The target was a surface-adhesin E family protein from the Burkholderia cepacia complex, possibly a single domain of it, with the sequence: MSLLSMACLAEGQELFQLSNSGQQQRYLDVDSVKRLEDEQVDFAIRQISSRGYRPATASERVAISATEYVVDCRRNRWKSVKIRYITDEGKDVGHADVPAPDRTWNDIAPGGELETVRNKLCATG

The starting binder was an antibody Fv with these heavy and light variable domains: VH: QVQLQQSGAELVRPGASVTLSCKASGYNKKIAMVHWVKQTPVHGLEWIGTIFPQYGVTAYNQKFKGKAILTAGKSSSTAYMELRSLTSEDSAVYYCTGKIDKNMYWGQGTLVTVSA VL: DVVMTQTPLSLPVSLGDQASISCRSSQSLLDDDGNTYLHWYLQKPGQSPNLLIYKVSNRASGVPDRFSGSGSGTDFTLKISRVEAEDLGVYFCSQYDPARLTFGGGTKLEIK

Predicted structure:
Amino acid sequence: MSLLSMACLAEGQELFQLSNSGQQQRYLDVDSVKRLEDEQVDFAIRQISSRGYRPATASERVAISATEYVVDCRRNRWKSVKIRYITDEGKDVGHADVPAPDRTWNDIAPGGELETVRNKLCATG
Amino acid sequence: QVQLQQSGAELVRPGASVTLSCKASGYNKKIAMVHWVKQTPVHGLEWIGTIFPQYGVTAYNQKFKGKAILTAGKSSSTAYMELRSLTSEDSAVYYCTGKIDKNMYWGQGTLVTVSA
Amino acid sequence: DVVMTQTPLSLPVSLGDQASISCRSSQSLLDDDGNTYLHWYLQKPGQSPNLLIYKVSNRASGVPDRFSGSGSGTDFTLKISRVEAEDLGVYFCSQYDPARLTFGGGTKLEIK
């Protein structure tokens, strides 16, 4: 067994940190990126909450959420599709459609997370 | 007989890096989450950070950001911690503690000694 | 951040005595799911910490009933009704969250 095996395993994760607000950290899941027609990209953002929380639809304390997004690179807009909630035991305890405003197209705000994602994913496609 | 098994003791020079491992024993066992903890006589038990191996997401104690890097194997059976730019203050016993199949375990600890 | 304060730092006892260890947190550990995530660990000499009590008062598997935990909010107590030689070591309380962990300073239970 060699140190190379450990280094190779360490290289198996591809997340890009978007923000850290103390109790929450958010990452673009680079491996989730799918290119769609019409210059759109589908991807997930994962959020970890240090304290944990219990959404109204979950019976257990949730540590991680994963939200699926679509960015329209041509029209500079975004929407959300679905949220998945996961416990510190690794259990998926619910899916939810995102709230109605986030399910429709929204303009990408300057200085926000989705601008960072657009710049990373839409350039030189 | 499920347990967390940590890598062996390390003797390293200042300025080097070291990677410690923490593996779930048993057939096809995966680690749901792991905390890494430093123990010294002066500071007691200090939380370094947490990783969820299946999802690759991490949270760090601000004190250890930049010092420690947490990663995990693709099978989620092993978690890793790299300690960078070692100094004598990094000499300690390092533990992993986490969940396998809803049960909490502590690894046996890894002694890291930083010596010129 | 939560600060965990244990007293006493050292607790000398004779075998068969009752022992009592206090843990105080700087903030309530009651969570919005109705649970209080306060755990107790025992670290015997030469060993890693081992879970003793979880969520204030629940004994981990294999822990004798001479160990009991109690408390709420910010004040917690671990009691040992009859100390045995295998109980000697350092006891830690901990605030335990999915991605944040805080420990008390420890209480060394030792023979007088």

Residues are numbered sequentially along each chain, not by an antibody convention. Binder residues are labelled heavy or light, and all others belong to the target. Every structure and binding outcome below is a prediction, with no experimental measurement behind it.

The site had three parts. Strands bearing Tyr27, Arg46, Ile48, Ala63, Ile64 and Ile86 offered a largely nonpolar surface to heavy CDR-H2. An acidic loop, with Asp88 and Glu89, faced CDR-H1 and CDR-H3. A basic loop region, comprising Ser50, Arg51, Gly52 and Arg61, faced the light chain. Each trial was compared with the baseline, the best design up to that point.

## Trial 1: light D31M + R100V

It seems that light D31M + R100V, when placed in the baseline, was highly unfavorable to predicted binding. Light Asp31, in CDR-L1, had formed salt bridges with Arg51 and Arg61, while light Arg100, in CDR-L3, had rested against Ser50. The variant could not be placed on the target with confidence. Methionine cannot pair with an arginine's charge, which offers a plausible cause, although the valine may also have contributed.

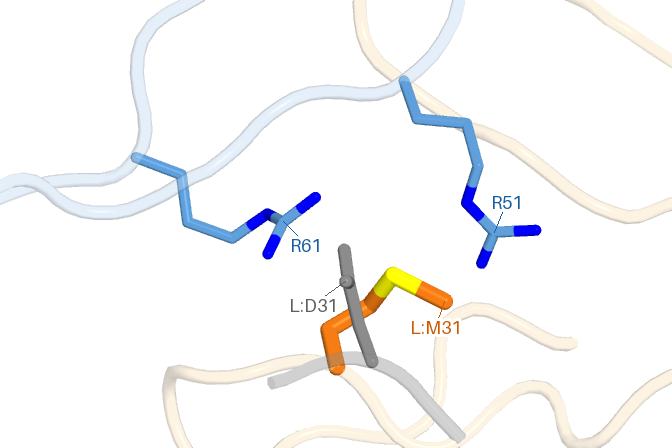
Light D31M beside target Arg51 and Arg61, with the old side chain in gray, the new one in orange and target residues in blue. These views use one predicted model apiece and draw its polar contacts as dashes; the text counts only contacts that most of the models share.

## Trial 2: heavy F52Y + light Y37I

Computationally, the binder carrying heavy F52Y + light Y37I bound far less well than the baseline. Heavy Phe52, in CDR-H2, had lain against Ile48, Ala63, Ile64 and Asp88, and light Tyr37, in CDR-L1, against Arg61. No reliable binding mode emerged. The added hydroxyl may have been hard to accommodate in mostly nonpolar surroundings, or isoleucine may have been a poor substitute for a flat ring beside arginine.

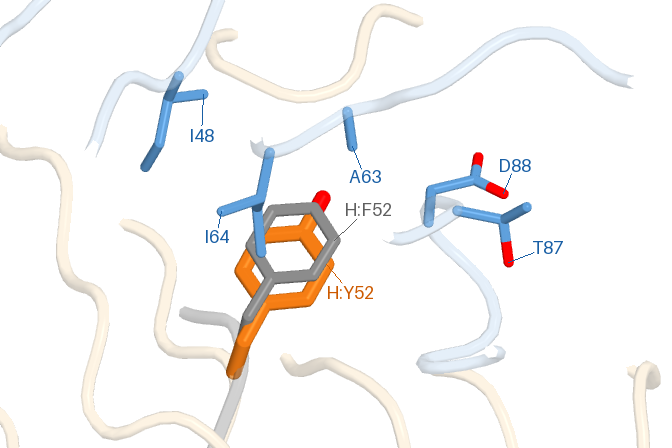
Heavy F52Y among target Ile48, Ala63, Ile64 and Asp88.

## Trial 3: heavy A32H + light R100Y

The affinity of the heavy A32H + light R100Y variant was estimated to be much lower than that of the baseline. Heavy Ala32, in CDR-H1, had touched Glu89, and light Arg100 had touched Ser50. Both replacements brought rigid rings up to target loops. Crowding was therefore possible, especially where only a methyl group had stood, but the modelled complex was too uncertain to show it.

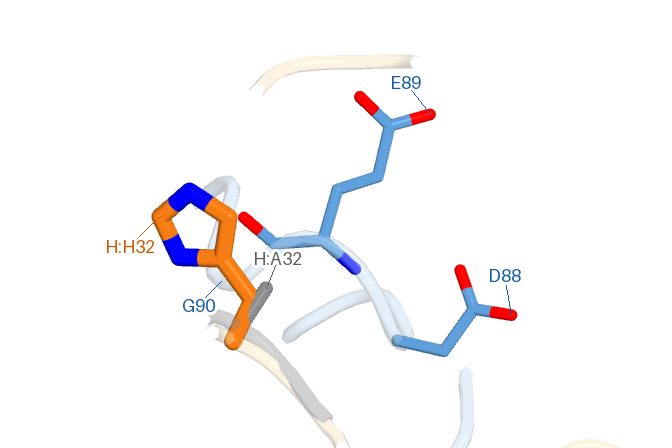
Heavy A32H next to target Asp88, Glu89 and Gly90.

## Trial 4: heavy Y55S + T58D

Heavy Y55S + T58D likely made the binder far looser than the baseline in the model. In CDR-H2, heavy Tyr55 had covered Arg46, Ile64 and Ile86, and heavy Thr58 had made a backbone hydrogen bond to Tyr27. The variant had no dependable pose. Serine is too small to cover the same surface, and aspartate brought a charge to the edge of a nonpolar patch, so either could have been responsible.

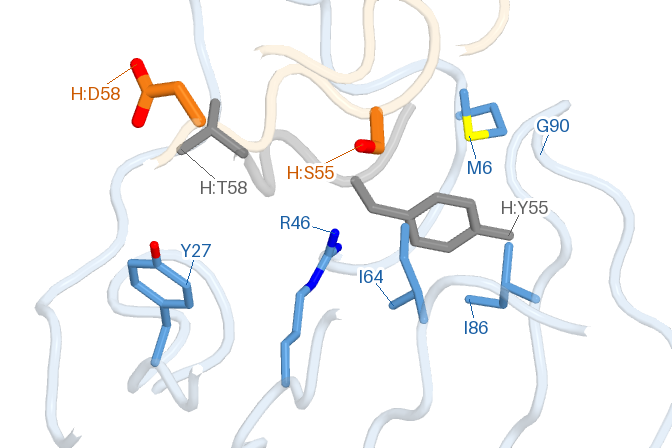
Heavy Y55S + T58D with target Tyr27, Arg46, Ile64 and Ile86.

## Trial 5: heavy K99L + light R100L

Placed in the baseline, heavy K99L + light R100L appeared strongly unfavorable to computed binding. Heavy Lys99, in CDR-H3, had lain against Asp88 and formed a salt bridge with it, whereas light Arg100 had only packed against Ser50. The variant's position on the target was unresolved. Leucine at heavy 99 would leave the carboxylate of Asp88 without its partner, chemically the more obvious loss.

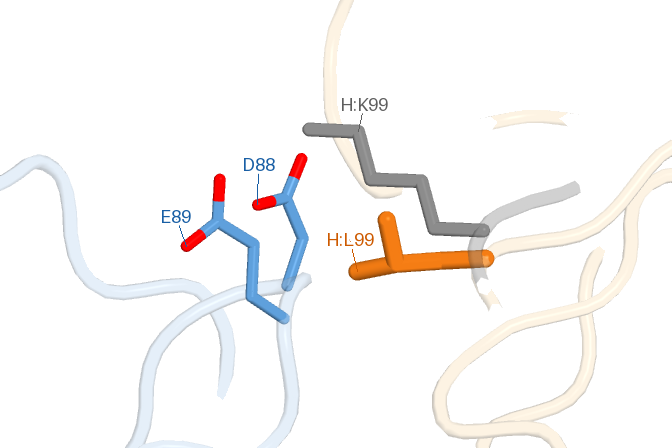
Heavy K99L near target Asp88 and Glu89, with the variant laid onto the earlier design's pose.

## Trial 6: heavy T58M + light L30D

In the computation, the binder carrying heavy T58M + light L30D compared unfavorably with the baseline. Heavy Met58 kept the backbone hydrogen bond to Tyr27, and light Asp30, in CDR-L1, kept the one to Arg51. Such bonds can survive a change of side chain, and the contacts did not explain the decline. The new aspartate gained no salt bridge despite lying near the basic region.

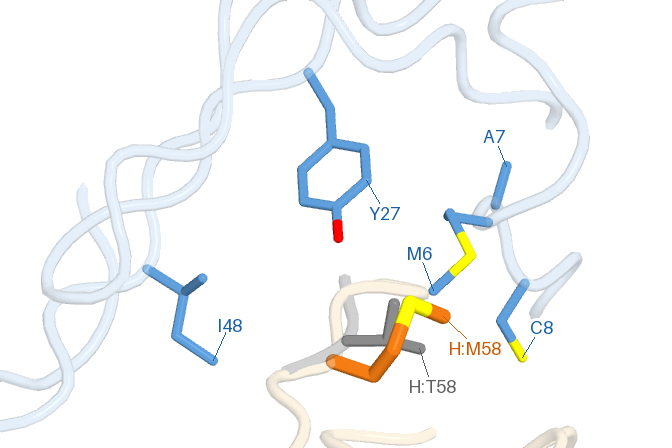
Heavy T58M near target Tyr27 and Ile48.

## Trial 7: light D31G + A99H

The light D31G + A99H variant's affinity was estimated to be lower than the baseline's. Light Ala99, in CDR-L3, had fitted against Ile48 and Ser50, with a main-chain hydrogen bond to the latter. No trustworthy pose was obtained. Histidine may have been too large for so close an approach, while glycine, like methionine earlier, removed the charge with which light Asp31 had engaged Arg51 and Arg61.

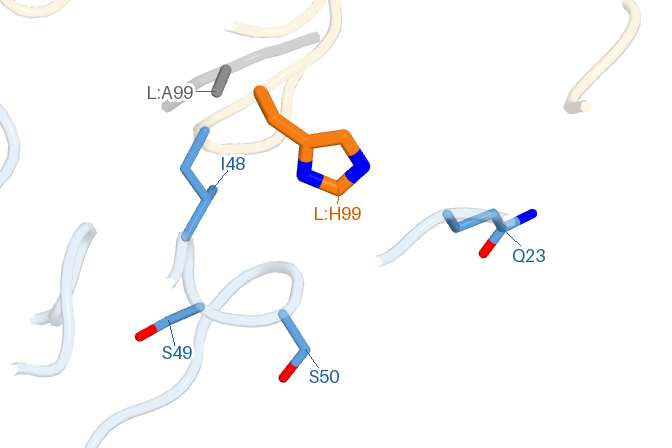
Light A99H beside target Ile48, Ser49 and Ser50.

## Trial 8: heavy I51Y + light R100L

Heavy I51Y + light R100L likely left the modelled binding neither tighter nor looser, and the baseline was retained. Heavy 51, in CDR-H2, had no persistent target contact as either residue, and light Leu100 met Ser50 as the arginine had. Heavy Phe52 moved from Ala63 and Asp88 to Ile86 and Gly90, heavy Met33 reached Ala63, and light Leu30 lost its bond to Arg51. Since light Leu100 was tolerated here, heavy K99L became the likelier cause of the loss in trial 5.

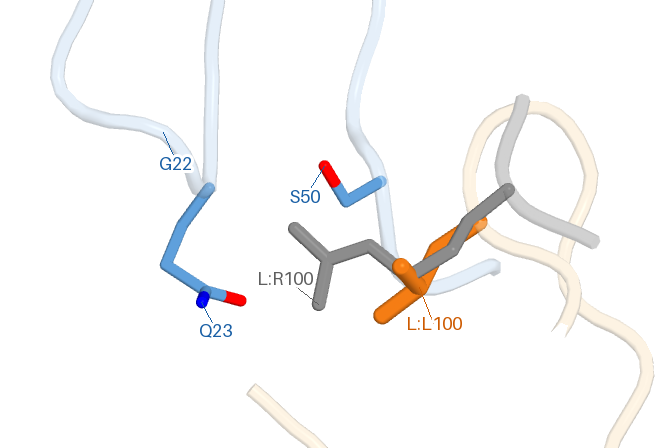
Light R100L near target Gly22, Gln23 and Ser50.

## Trial 9: heavy A59V + light P98E

It seems that heavy A59V + light P98E was very unfavorable to predicted binding. Heavy Ala59, in CDR-H2, had only grazed Gln25 and Ile48, but light Pro98, in CDR-L3, had nestled among Arg51, Gly52, Arg61, Ala63 and Asp88. The variant found no convincing orientation. Glutamate might have suited the arginines, yet it would also have approached Asp88 and given up proline's compact, rigid shape. An effect of the bulkier valine could not be excluded.

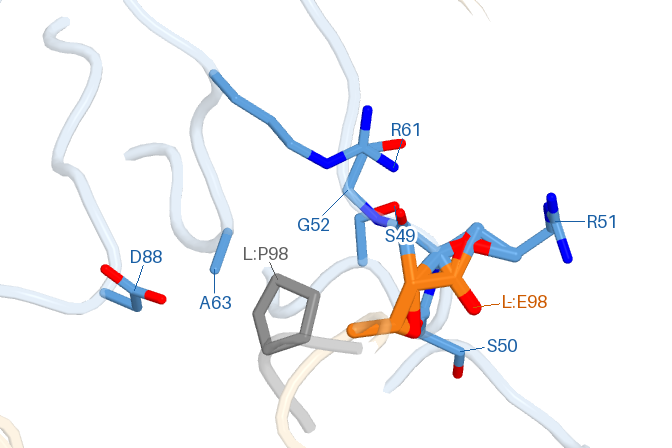
Light P98E among target Arg51, Gly52, Arg61, Ala63 and Asp88.

## Trial 10: heavy V57L + light R100L

Computationally, the binder carrying heavy V57L + light R100L bound far more favorably than the baseline, and it became the new baseline. Heavy Leu57, in CDR-H2, touched Tyr27, Arg46, Ile48 and Ile64, just as valine had, and light Leu100 stayed on Ser50. Heavy Met33 gained Ile48 and Ala63, heavy Phe52 exchanged Ala63 and Asp88 for Ile86, and light Leu30 lost its bond to Arg51.

Better nonpolar packing may have helped, as may the removal of a positive charge near the basic region. However, trial 8 had shown much the same rearrangement without a gain, so neither mutation could be credited alone.

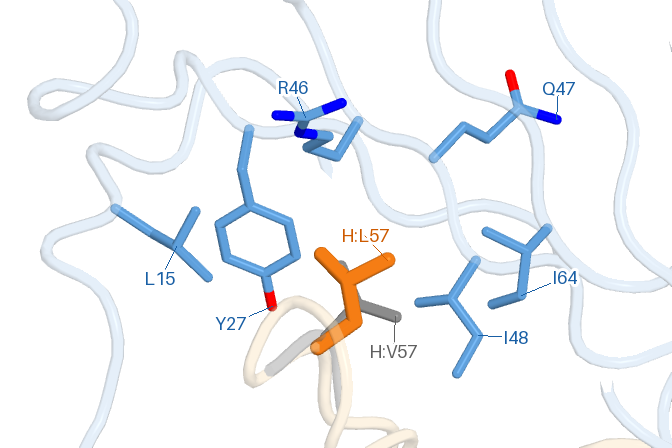
Heavy V57L against target Tyr27, Arg46, Ile48 and Ile64.

## Trial 11: heavy V34I + L57V

The heavy V34I + L57V variant's affinity was estimated to be higher than that of the baseline, which it replaced. The restored heavy Val57 kept Tyr27, Arg46 and Ile48 but no longer reached Ile64. Heavy 34, in CDR-H1, made no lasting target contact before or after. Elsewhere, heavy Thr58 added a hydrogen bond to Tyr27, and heavy Lys99 added a salt bridge with Glu89.

The larger isoleucine may have adjusted the loops from within the domain, though this was not tested separately. Leucine at heavy 57 was evidently dispensable in this background. Heavy V34I and light R100L were carried forward.

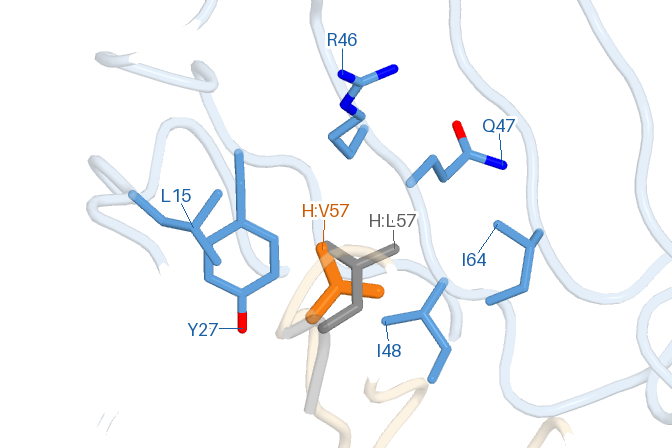
Heavy L57V with target Tyr27, Arg46, Ile48 and Ile64.

## Trial 12: heavy K99N + light A99K

Heavy K99N + light A99K likely produced a much looser binder than the baseline, according to the model. Heavy Lys99 had been paired with Asp88 and Glu89, and light Ala99 had sat against Ile48 while bonding to the backbone of Ser50. The complex could not be modelled with confidence. Asparagine lacks lysine's charge and reach, and the new light-chain lysine put a long cation into a close-fitting position near the basic loop.

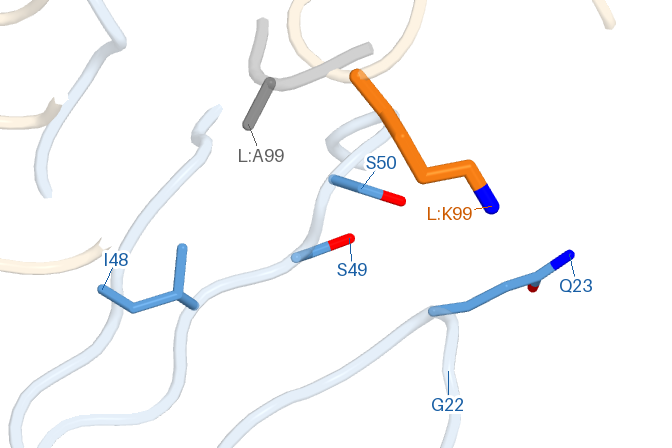
Light A99K beside target Ile48, Ser49 and Ser50.

## Trial 13: heavy Y55V + K99R

Introduced into the baseline, heavy Y55V + K99R appeared highly unfavorable to predicted binding. Heavy Arg99 preserved the salt bridges with Asp88 and Glu89, but heavy Val55 touched only Arg46, whereas tyrosine had also covered Ile64, Ala66 and Ile86. The binder shifted, with heavy Met33 leaving Ile48 and Ala63 and heavy Phe52 leaving Ile86. New contacts of light Asp33 with Arg54 and light Ala99 with Ser50 did not compensate. The pattern pointed to lost nonpolar packing, without clearing the arginine of a role.

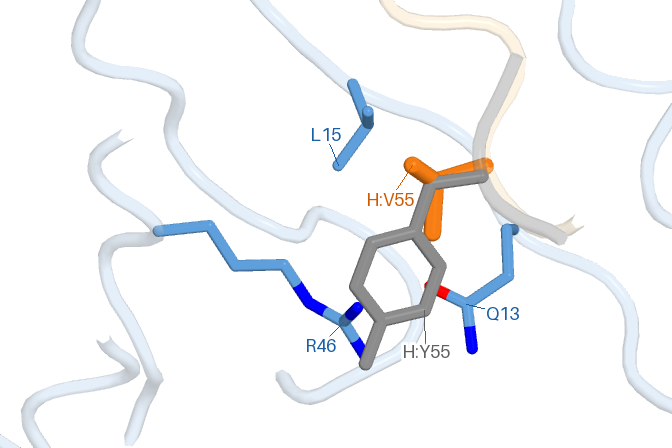
Heavy Y55V near target Gln13, Leu15 and Arg46, with the old binder laid onto the new pose.

## Trial 14: heavy Y55I + light P98Y

The binder carrying heavy Y55I + light P98Y was computed to bind far less favorably than the baseline, and its pose was indeterminate. Isoleucine kept heavy 55 nonpolar but lacked the broad ring that had spanned Arg46, Ile64, Ala66 and Ile86. Tyrosine at light 98 probably needed more room than proline had occupied between Arg51, Arg61 and Asp88. Both positions had now featured repeatedly in large predicted losses, always alongside another mutation.

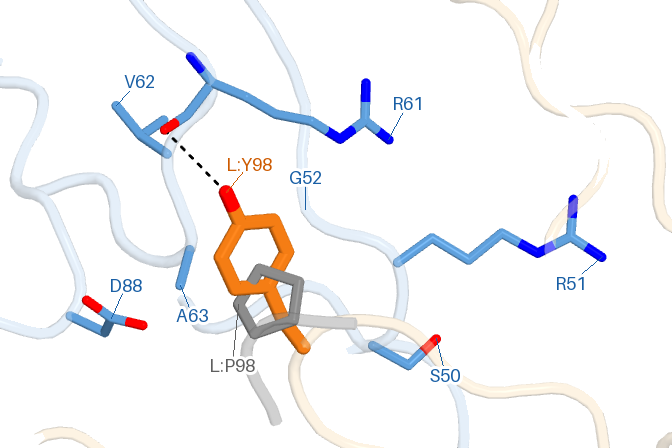
Light P98Y among target Arg51, Gly52, Arg61, Ala63 and Asp88.

## Trial 15: heavy F52S + D101A

The heavy F52S + D101A variant's affinity was estimated to be below the baseline's. Heavy Phe52 had packed against Ile64 and Ile86, whereas serine only brushed Ile64. In CDR-H3, heavy Ala101 kept the backbone hydrogen bond to Glu89 and removed a like charge from its vicinity. Heavy Val57 regained Ile64, and heavy Tyr55 gained a backbone bond to Arg46 but lost Ala66, while heavy Met33 lost Ala63. Any relief of repulsion was probably outweighed by the missing ring.

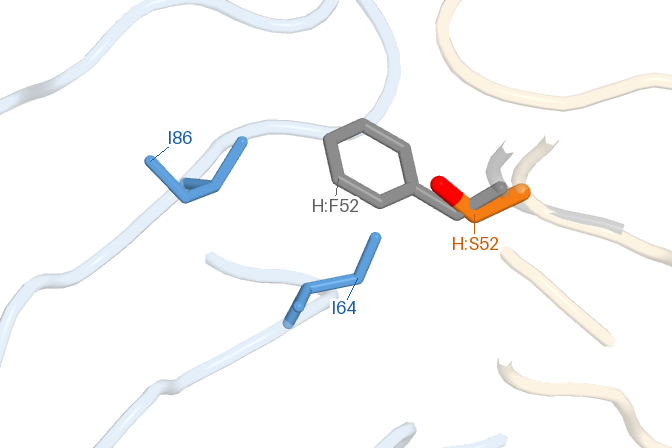
Heavy F52S beside target Ile64 and Ile86.

## The final design and the site's preferences

The best design came from trial 11. It differed from the start only by heavy V34I + light R100L, had a confidently modelled interface, and was predicted to bind far better. Its sequence was: VH: QVQLQQSGAELVRPGASVTLSCKASGYNKKIAMIHWVKQTPVHGLEWIGTIFPQYGVTAYNQKFKGKAILTAGKSSSTAYMELRSLTSEDSAVYYCTGKIDKNMYWGQGTLVTVSA VL: DVVMTQTPLSLPVSLGDQASISCRSSQSLLDDDGNTYLHWYLQKPGQSPNLLIYKVSNRASGVPDRFSGSGSGTDFTLKISRVEAEDLGVYFCSQYDPALLTFGGGTKLEIK

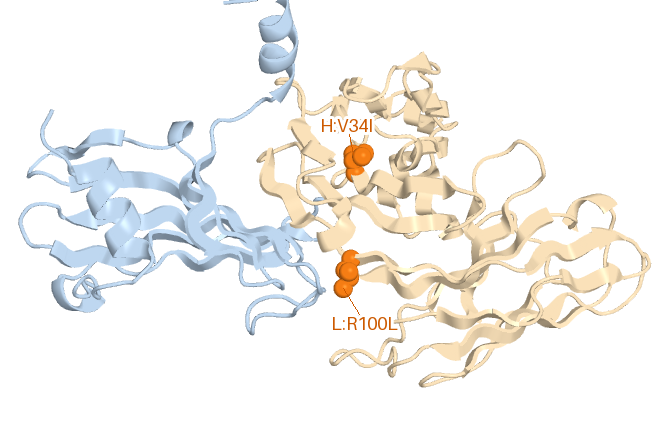
The final complex, with the target in pale blue, the binder in pale orange and the side chains that differ from the start as orange spheres.

Because mutations were always paired, the preferences of single positions remained inferences. Over the strands, the predictions favored broad nonpolar coverage by phenylalanine at heavy 52 and tyrosine at heavy 55, supported by heavy Met33 and valine or leucine at heavy 57. At the loops they favored complementary charge, with heavy Lys99 facing Asp88 and Glu89, and light Asp31 and Asp97 facing the region of Arg51 and Arg61. In CDR-L3 they favored compact residues at light Pro98 and Ala99, and the best designs had leucine at light 100. The best also had isoleucine at heavy 34, away from direct contact.

The changes to avoid, on these predictions, were shrinking the CDR-H2 aromatics or adding a hydroxyl at heavy 52, neutralizing heavy 99 or light 31, and putting bulk or charge at light 98 and 99, where the binder lay close against the target.